# Reading a minibinder's interface with ribosome-binding factor A

Our starting design is a 70-residue minibinder with three helices. It lays its first helix across strands and helices of its target, bacterial ribosome-binding factor A, while its other helices add contacts of their own. The structures and binding outcomes described here all come from computation, not from measurement.

Target sequence: MKTYKRANRVKHLLQQEISRILQMDIKDPRVNLVTVTGIKLTDDLREAKVFVSSLDATVERQNLLTALKRATGYIRGELGRQLTLKHIPTIDFVLDDTYDQQERLLHLIDQLHSEESIDEA

Starting binder sequence: MSELERLKLKHIELNALNSFMNMREELEPMSKAEIRKELRRRMRNTYRGKDSPEQEKAIERAIKAFVISV

Predicted structure:
């Protein structure tokens, strides 16, 4: 009960900060249009699997994973500087190729765009 | 606007909306006005003023989409 609320809080902090780092701090062209779709933490909060996908079909999946793995030390360092966690979990990047969640979110965005773009366009 | 620029803006919206959806349980008890204030504050803290005007618009669209979904 208390543990799952703490784990959710850590997941939210990690997702927000890792997303920012991938968008703004990583200059590797193999890390392009990458979305953090979710995070799984171990119960002791020591290990995190960070699920990612990319909208850039031109980037090979192995090249993306290689680049993310090379950046892991930098990413953990930034997490330690920006977050007030007792322990920063180890980070394991995993490709998320599930289209259902990503497609649903894009569809919702497109629906709202269609309704409002009449005003903007 | 080029297709690449449109894709980049949709990507920013997607990242924001996905993050908000993962916070849904924490946010649902709040009023819609409180949710908007909280999400704007979180995004401002996260990006620290480095987001462009177009990126800010994309984040606002994600906030609106999330508030409508609750």
């Amino acid at each position: 009960m208390k543990t799952y609320k703490r784990a959710n809080r850590v997941k939210h902090l990690l997702q927000q900060e890792i997303s920012r780092i991938l968008q703004m701090d990583i200059k590797d062209p193999r890390v392009n249009l990458v979305t953090v779709t979710g995070i799984k933490l171990t119960d002791d909060l020591r290990e995190a699997k960070v699920f990612v996908s990319s909208l850039d079909a031109t980037v090979e999946r192995q090249n993306l994973l290689t680049a993310l793995k090379r950046a892991t030390g930098y990413i953990r360092g930034e997490l330690g500087r920006q977050l007030t966690l007792k322990h920063i979990p180890t980070i394991d990047f995993v490709l998320d190729d599930t289209y259902d969640q990503q497609e649903r979110l894009l569809h919702l965005i497109d629906q709202l765009h269609s309704e409002e773009s009449i005003d903007e366009a | 606007m080029s297709e690449l620029e449109r894709l980049k803006l949709k990507h920013i919206e997607l990242n924001a909306l996905n993050s908000f959806m993962n916070m849904r349980e924490e946010l649902e008890p709040m009023s819609k006005a409180e949710i908007r204030k909280e999400l704007r504050r979180r995004m401002r803290n996260t990006y620290r003023g480095k987001d462009s005007p177009e990126q800010e618009k994309a984040i606002e669209r994600a906030i609106k989409a999330f508030v409508i979904s609750v």

Along binder helix 1, His11, Asn15 and Asn18 hydrogen-bond to the target strand running from Val34 to Thr37, and binder Leu7 and Lys8 rest on the adjacent Leu33. Binder Lys10, Glu13, Leu14 and Leu17 meet the target's C-terminal helix, between Gln102 and His113. Binder helix 2 sets Thr46 and Tyr47 against the target patch formed by Arg20, Gln23 and Met24, and helix 3 reaches target Leu112, His113 and Glu116.

Each trial makes changes to the working design, meaning the best one so far, and is compared with it.

## Trial 1: E13F/E25D

Binder Glu13 lies against target Ile109 and hydrogen-bonds to His113. Glu25, farther along binder helix 1, has no steady partner. For E13F/E25D, predicted binding to the target is lower.

The variant cannot be placed reliably, so its contacts are unknown. Phenylalanine cannot replace the hydrogen bond, which is a plausible cost, though the changes are not tested separately. Neither is kept.

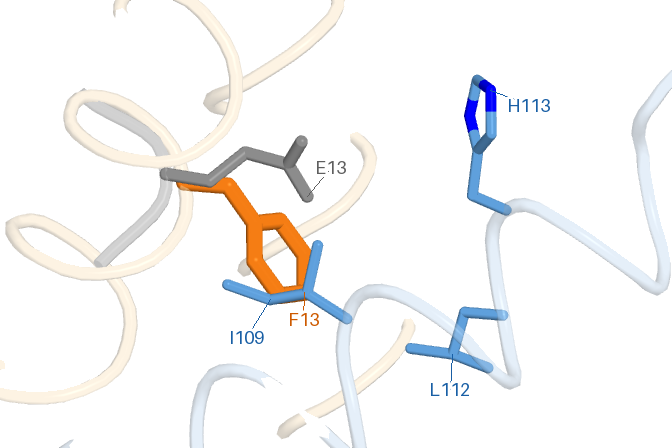
E13F beside target Ile109, Leu112 and His113, with the old side chain in gray, the new one in orange and target residues in blue. Each close-up shows one of several predicted models, with close polar atoms joined by dashes; a bond that most other predictions lack is treated as absent in the text.

## Trial 2: H11W

Binder His11 sits among target Leu33, Val34 and Leu55, hydrogen-bonding to Thr35 and to the backbone of Leu33 and Val34. With H11W, binding would be expected to suffer.

No dependable pose emerges. Tryptophan's larger ring may not fit so close to the target backbone, and the change is dropped.

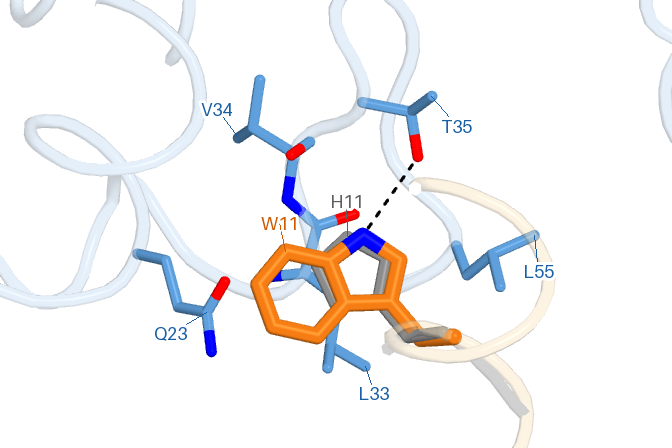
H11W with target Leu33, Val34, Thr35 and Leu55.

## Trial 3: L17D/E25S

Binder Leu17 nestles against target Leu105 and Ile109, while binder Glu25 makes no lasting contact. The computed call on L17D/E25S: far worse.

The variant's placement is uncertain. The likelier culprit is Asp17, since pressing a charge against hydrophobic side chains strips away its water without supplying a partner. The starting design stays.

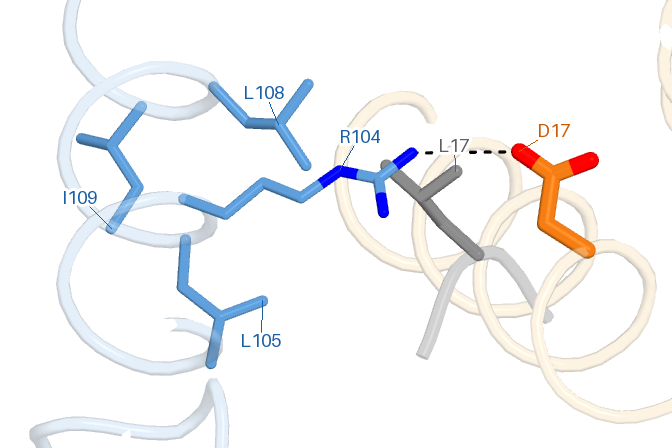
L17D with target Leu105, Leu108 and Ile109.

## Trial 4: M23Q/Y47F

Binder Met23 touches target His12. On helix 2, binder Tyr47 covers target Arg20, Gln23 and Met24 and hydrogen-bonds to Gln23. With M23Q/Y47F, the binder is predicted to underperform the working design.

There is no trustworthy structure to inspect. Phenylalanine lacks tyrosine's hydrogen-bonding hydroxyl, and glutamine is more polar than methionine, so either could contribute. Both are set aside.

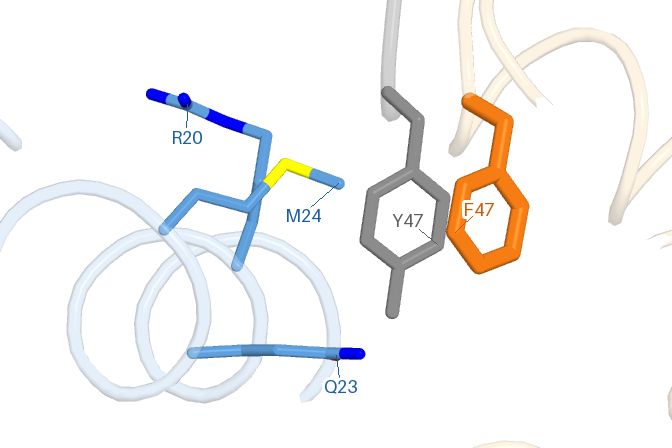
Y47F with target Arg20, Gln23 and Met24.

## Trial 5: E13L/R61A

Binder Glu13 and Arg61, on helices 1 and 3, both hydrogen-bond to target His113. For E13L/R61A, modelled binding is lower.

The complex is left unresolved, but neither new side chain can hydrogen-bond, so target His113 may lose its polar partners. The working design is unchanged.

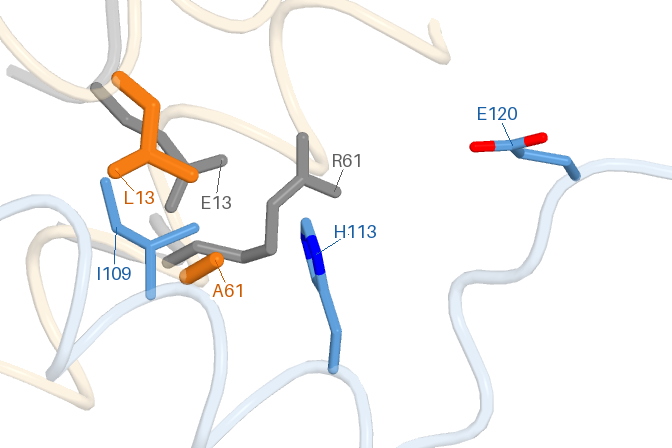
E13L/R61A with target Ile109, His113 and Glu120.

## Trial 6: E26D

Binder Glu26, late in helix 1, only grazes target His12. If E26D were made, predicted binding would be about the same.

The shorter Asp26 keeps the charge and hydrogen-bonds to target His12. That bond may be worth little more than the bonds to water it replaces. Glu26 stays.

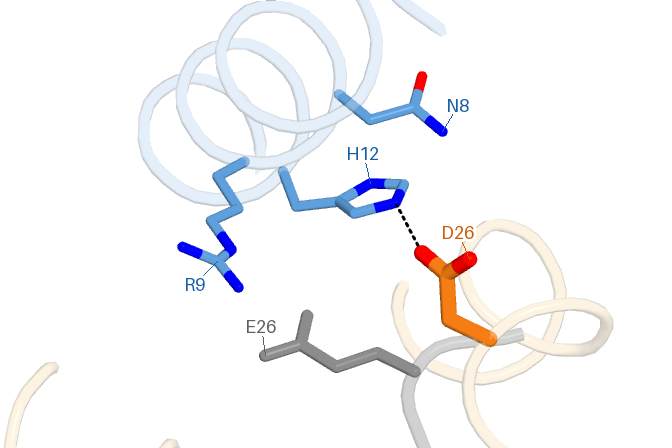
E26D with target Asn8, Arg9 and His12.

## Trial 7: E13L/R42L

Binder Glu13 contacts target Ile109 and His113, while Arg42 on binder helix 2 just brushes target Gln16. The prediction for E13L/R42L: worse.

No clear binding arrangement appears. E13L is shared with trial 5, which points toward the loss of glutamate without clearing R42L. Neither is carried forward.

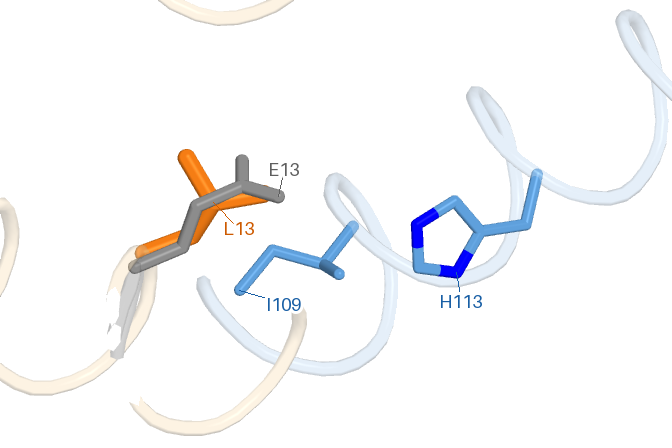
E13L with target Ile109 and His113.

## Trial 8: L17I

Binder Leu17 spans target Leu105 and Ile109. Assessed with L17I, the binder falls short of the working design in predicted binding.

Ile17 still reaches target Ile109 but loses Leu105. Elsewhere, binder Asn18 loses target Leu105, and binder Tyr47 loses target Arg20. Isoleucine branches closer to the backbone than leucine, so shape seems to matter as well as hydrophobicity. Leu17 remains.

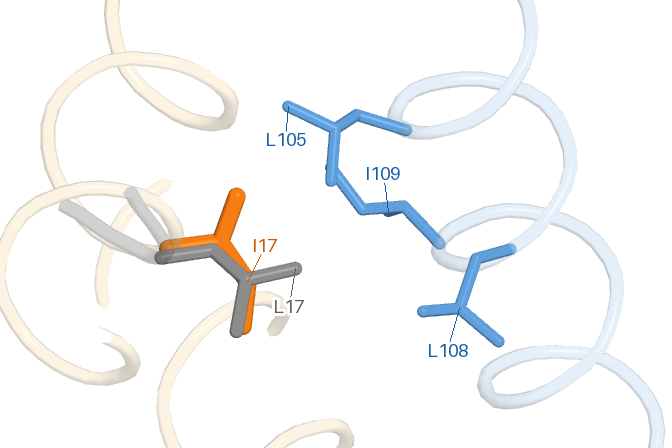
L17I with target Leu105, Leu108 and Ile109.

## Trial 9: L7W/N15Q

Binder Leu7 leans on target Leu33, and binder Asn15 touches and hydrogen-bonds to target Thr35. For L7W/N15Q, computed binding is far lower.

The new contacts cannot be read with confidence. Tryptophan may crowd target Leu33, or glutamine's extra carbon may push its amide out of position. Both changes are discarded.

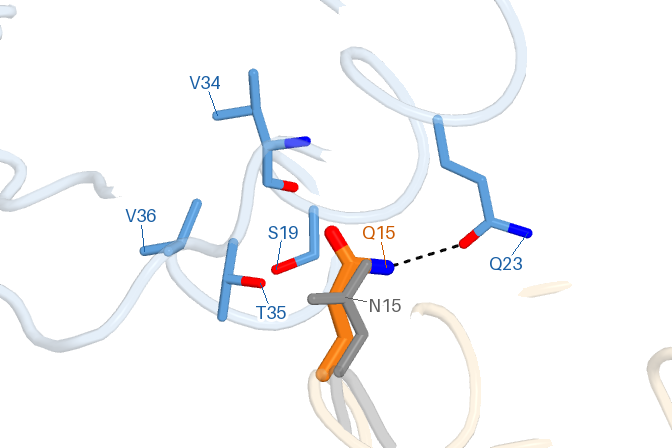
N15Q with target Ser19, Gln23, Val34, Thr35 and Val36.

## Trial 10: K10R/N22D

Binder Lys10 forms a salt bridge with target Asp110, and binder Asn22 hydrogen-bonds to target Gln15. With K10R/N22D, binding would be expected to improve.

Arg10 keeps the salt bridge and also lies against target Leu106. Asp22 pairs with target Lys11, hydrogen-bonds to His12 and touches Gln15. Other contacts shift: binder Met21 gains target Leu105, while binder His11 loses its bond to the backbone of target Leu33. This trial alone cannot assign the credit, and both changes enter the working design.

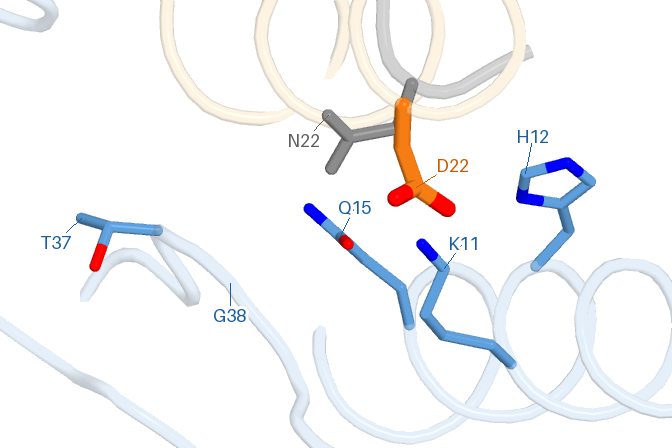
N22D with target Lys11, His12 and Gln15.

## Trial 11: D22N

Binder Asp22, now engaged with target Lys11, His12 and Gln15, reverts to asparagine. The computed call on D22N: better.

Asn22 gives up the salt bridge and hydrogen-bonds to target Gln15 and the Thr37 backbone, and binder His11 regains its lost bond. An amide can donate hydrogen bonds as well as accept them, which may suit this spot better than a charge. The new working design differs from the start only by K10R, so that change accounts for the previous gain.

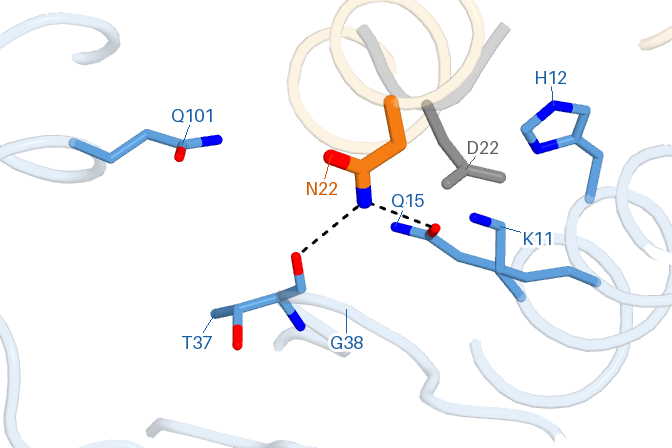
D22N with target Lys11, His12, Gln15 and Thr37.

## Trial 12: I12L/R42K

Binder Ile12 now rests on target Gln23, and binder Arg42 skims target His12 and Gln16. With I12L/R42K, the binder is predicted to trail the working design by a wide margin.

Leu12 keeps its contact, but Lys42 sits near the likewise positive target Arg9. Packing is also lost between binder Met21 and target Leu105, and between binder Tyr47 and target Gln23. Repulsion and a looser fit could both contribute. Neither change is kept.

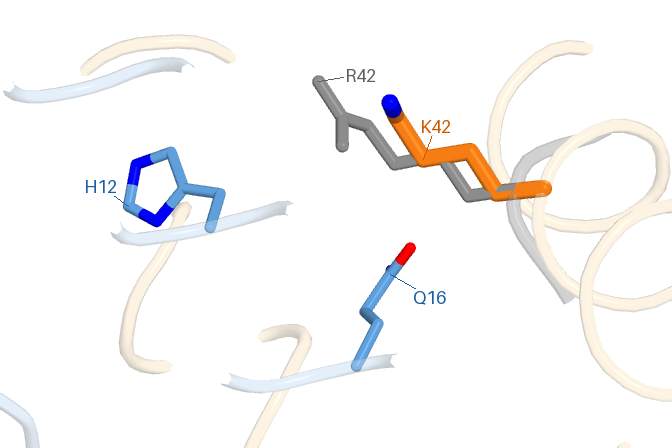
R42K with target His12 and Gln16.

## Trial 13: E13M

Binder Glu13, the partner of target Ile109 and His113, now changes alone. For E13M, predicted binding is much lower.

Met13 still touches target Ile109, but the His113 hydrogen bond disappears and several other contacts rearrange. This suggests that hydrophobic contact cannot stand in for glutamate's polar tip, consistent with the phenylalanine and leucine variants. Glu13 stays.

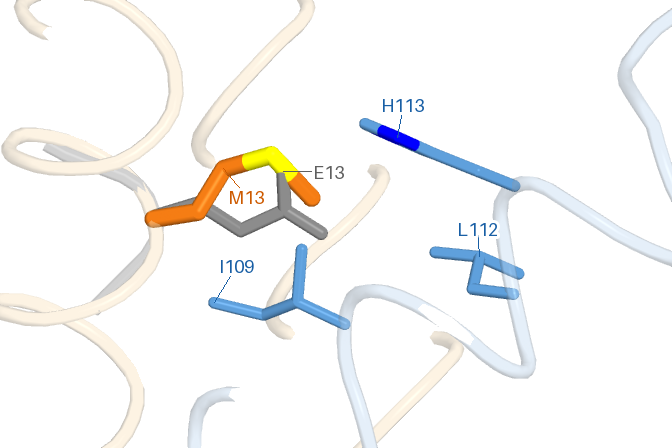
E13M with target Ile109, Leu112 and His113.

## Trial 14: L7Y/E25Y

Binder Leu7 sits on target Leu33, and binder Glu25 hardly reaches target Tyr4. If L7Y/E25Y were made, binding would be expected to weaken severely.

The variant has no convincing placement and is dropped. As in trial 9, an aromatic ring may be too bulky for position 7, though both trials include a second change.

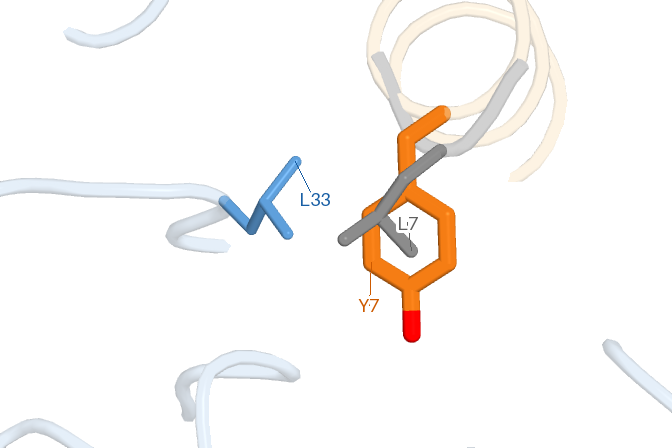
L7Y with target Leu33.

## Trial 15: H11A/R61N

Binder His11 bonds to the backbone of target Leu33 and Val34 and touches Leu55. Binder Arg61 lies against target His113 and forms a salt bridge with Glu116. The prediction for H11A/R61N: far better.

Ala11 retains only the contact with target Leu33, while Asn61 touches target Leu112 and hydrogen-bonds to His113. Binder Leu4, Lys8 and Arg10 gain target Pro29, Asn32 and Leu55, respectively, although binder Asn15 and Asn18 shed some contacts. A small residue at position 11 may let helix 1 settle more snugly, which would also fit the tryptophan result, but Asn61 could matter as much. Both join the working design.

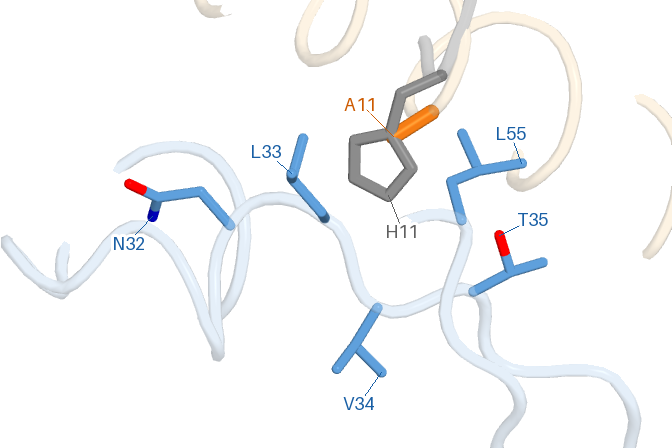
H11A with target Asn32, Leu33, Val34, Thr35 and Leu55.

## Trial 16: K8L/N15I

Binder Lys8 lies along target Asn32 and Leu33. Binder Asn15 now hydrogen-bonds to target Ser19 and the backbone of Val34 and Val36. Assessed with K8L/N15I, the binder falls far behind the working design in modelled binding.

Its pose is too uncertain to interpret. Isoleucine could leave the target's backbone groups covered but unpartnered, and K8L may add its own cost. Neither is adopted.

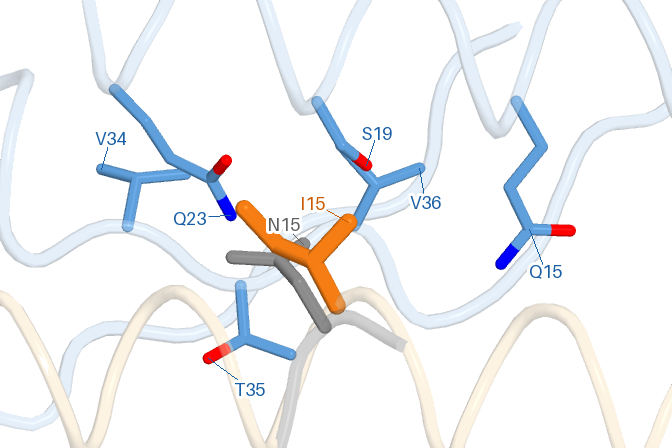
N15I, laid onto the earlier design's pose, with target Ser19, Val34, Thr35 and Val36.

## Trial 17: N18D

Binder Asn18 touches target Thr37 and hydrogen-bonds to Gln102. For N18D, computed binding is lower.

Asp18 instead bonds to target Gln101 and lies against Leu105. A charge beside that leucine may be unfavorable, although the contacts alone do not settle the cause. Asn18 is retained.

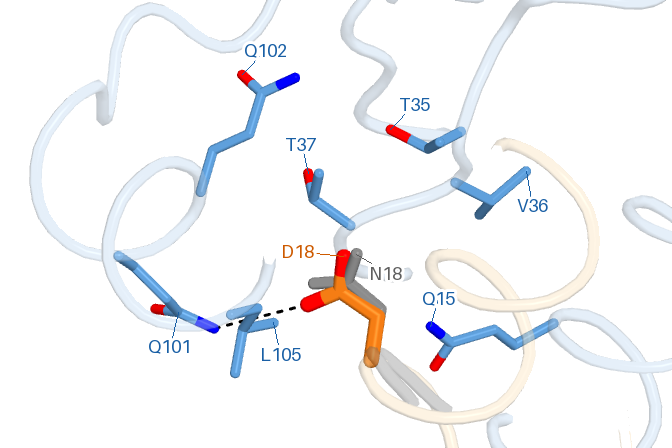
N18D with target Thr37, Gln101, Gln102 and Leu105.

## K10R/H11A/R61N in the whole complex

The best design of the series carries K10R/H11A/R61N. It is predicted to bind far better than the start, and its interface is modelled with confidence.

Final binder sequence: MSELERLKLRAIELNALNSFMNMREELEPMSKAEIRKELRRRMRNTYRGKDSPEQEKAIENAIKAFVISV

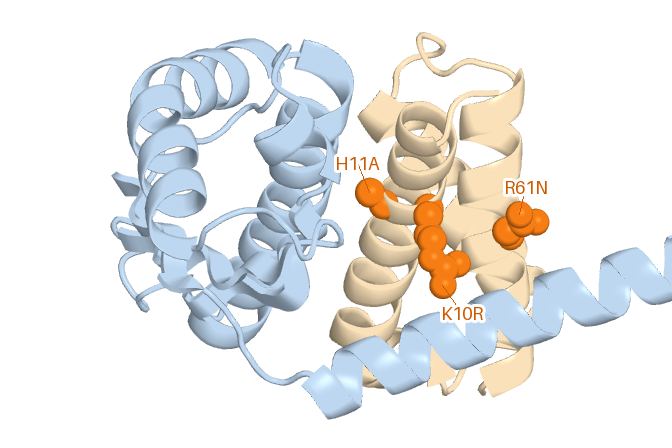
The final complex, with the target in pale blue, the binder in pale orange and the K10R/H11A/R61N side chains as orange spheres.

## What this target wants from a binder

Against the target's C-terminal helix, the predictions favor hydrophobic contact bordered by polar partners. Binder Leu14 and Leu17 cover target Leu105, Leu106 and Ile109, with leucine preferred to isoleucine at position 17. Beside them, binder Arg10 pairs with target Asp110, and binder Glu13 bonds to target His113.

Along the target strand, they favor short, neutral amides, with asparagine at binder positions 15, 18 and 22. Alanine at 11 and asparagine at 61 are favored as a pair, their separate contributions unknown. On helix 2, binder Tyr47 offers a ring to target Arg20 and Met24 and a hydrogen bond to Gln23.

The predictions argue against hydrophobic replacements at binder position 13, aspartate at 18 or 22, and tryptophan at 11. More tentatively, because these came in pairs, they disfavor aromatic rings at 7, longer or nonpolar side chains at 15, a negative charge at 17, and a lysine at 42 that approaches target Arg9.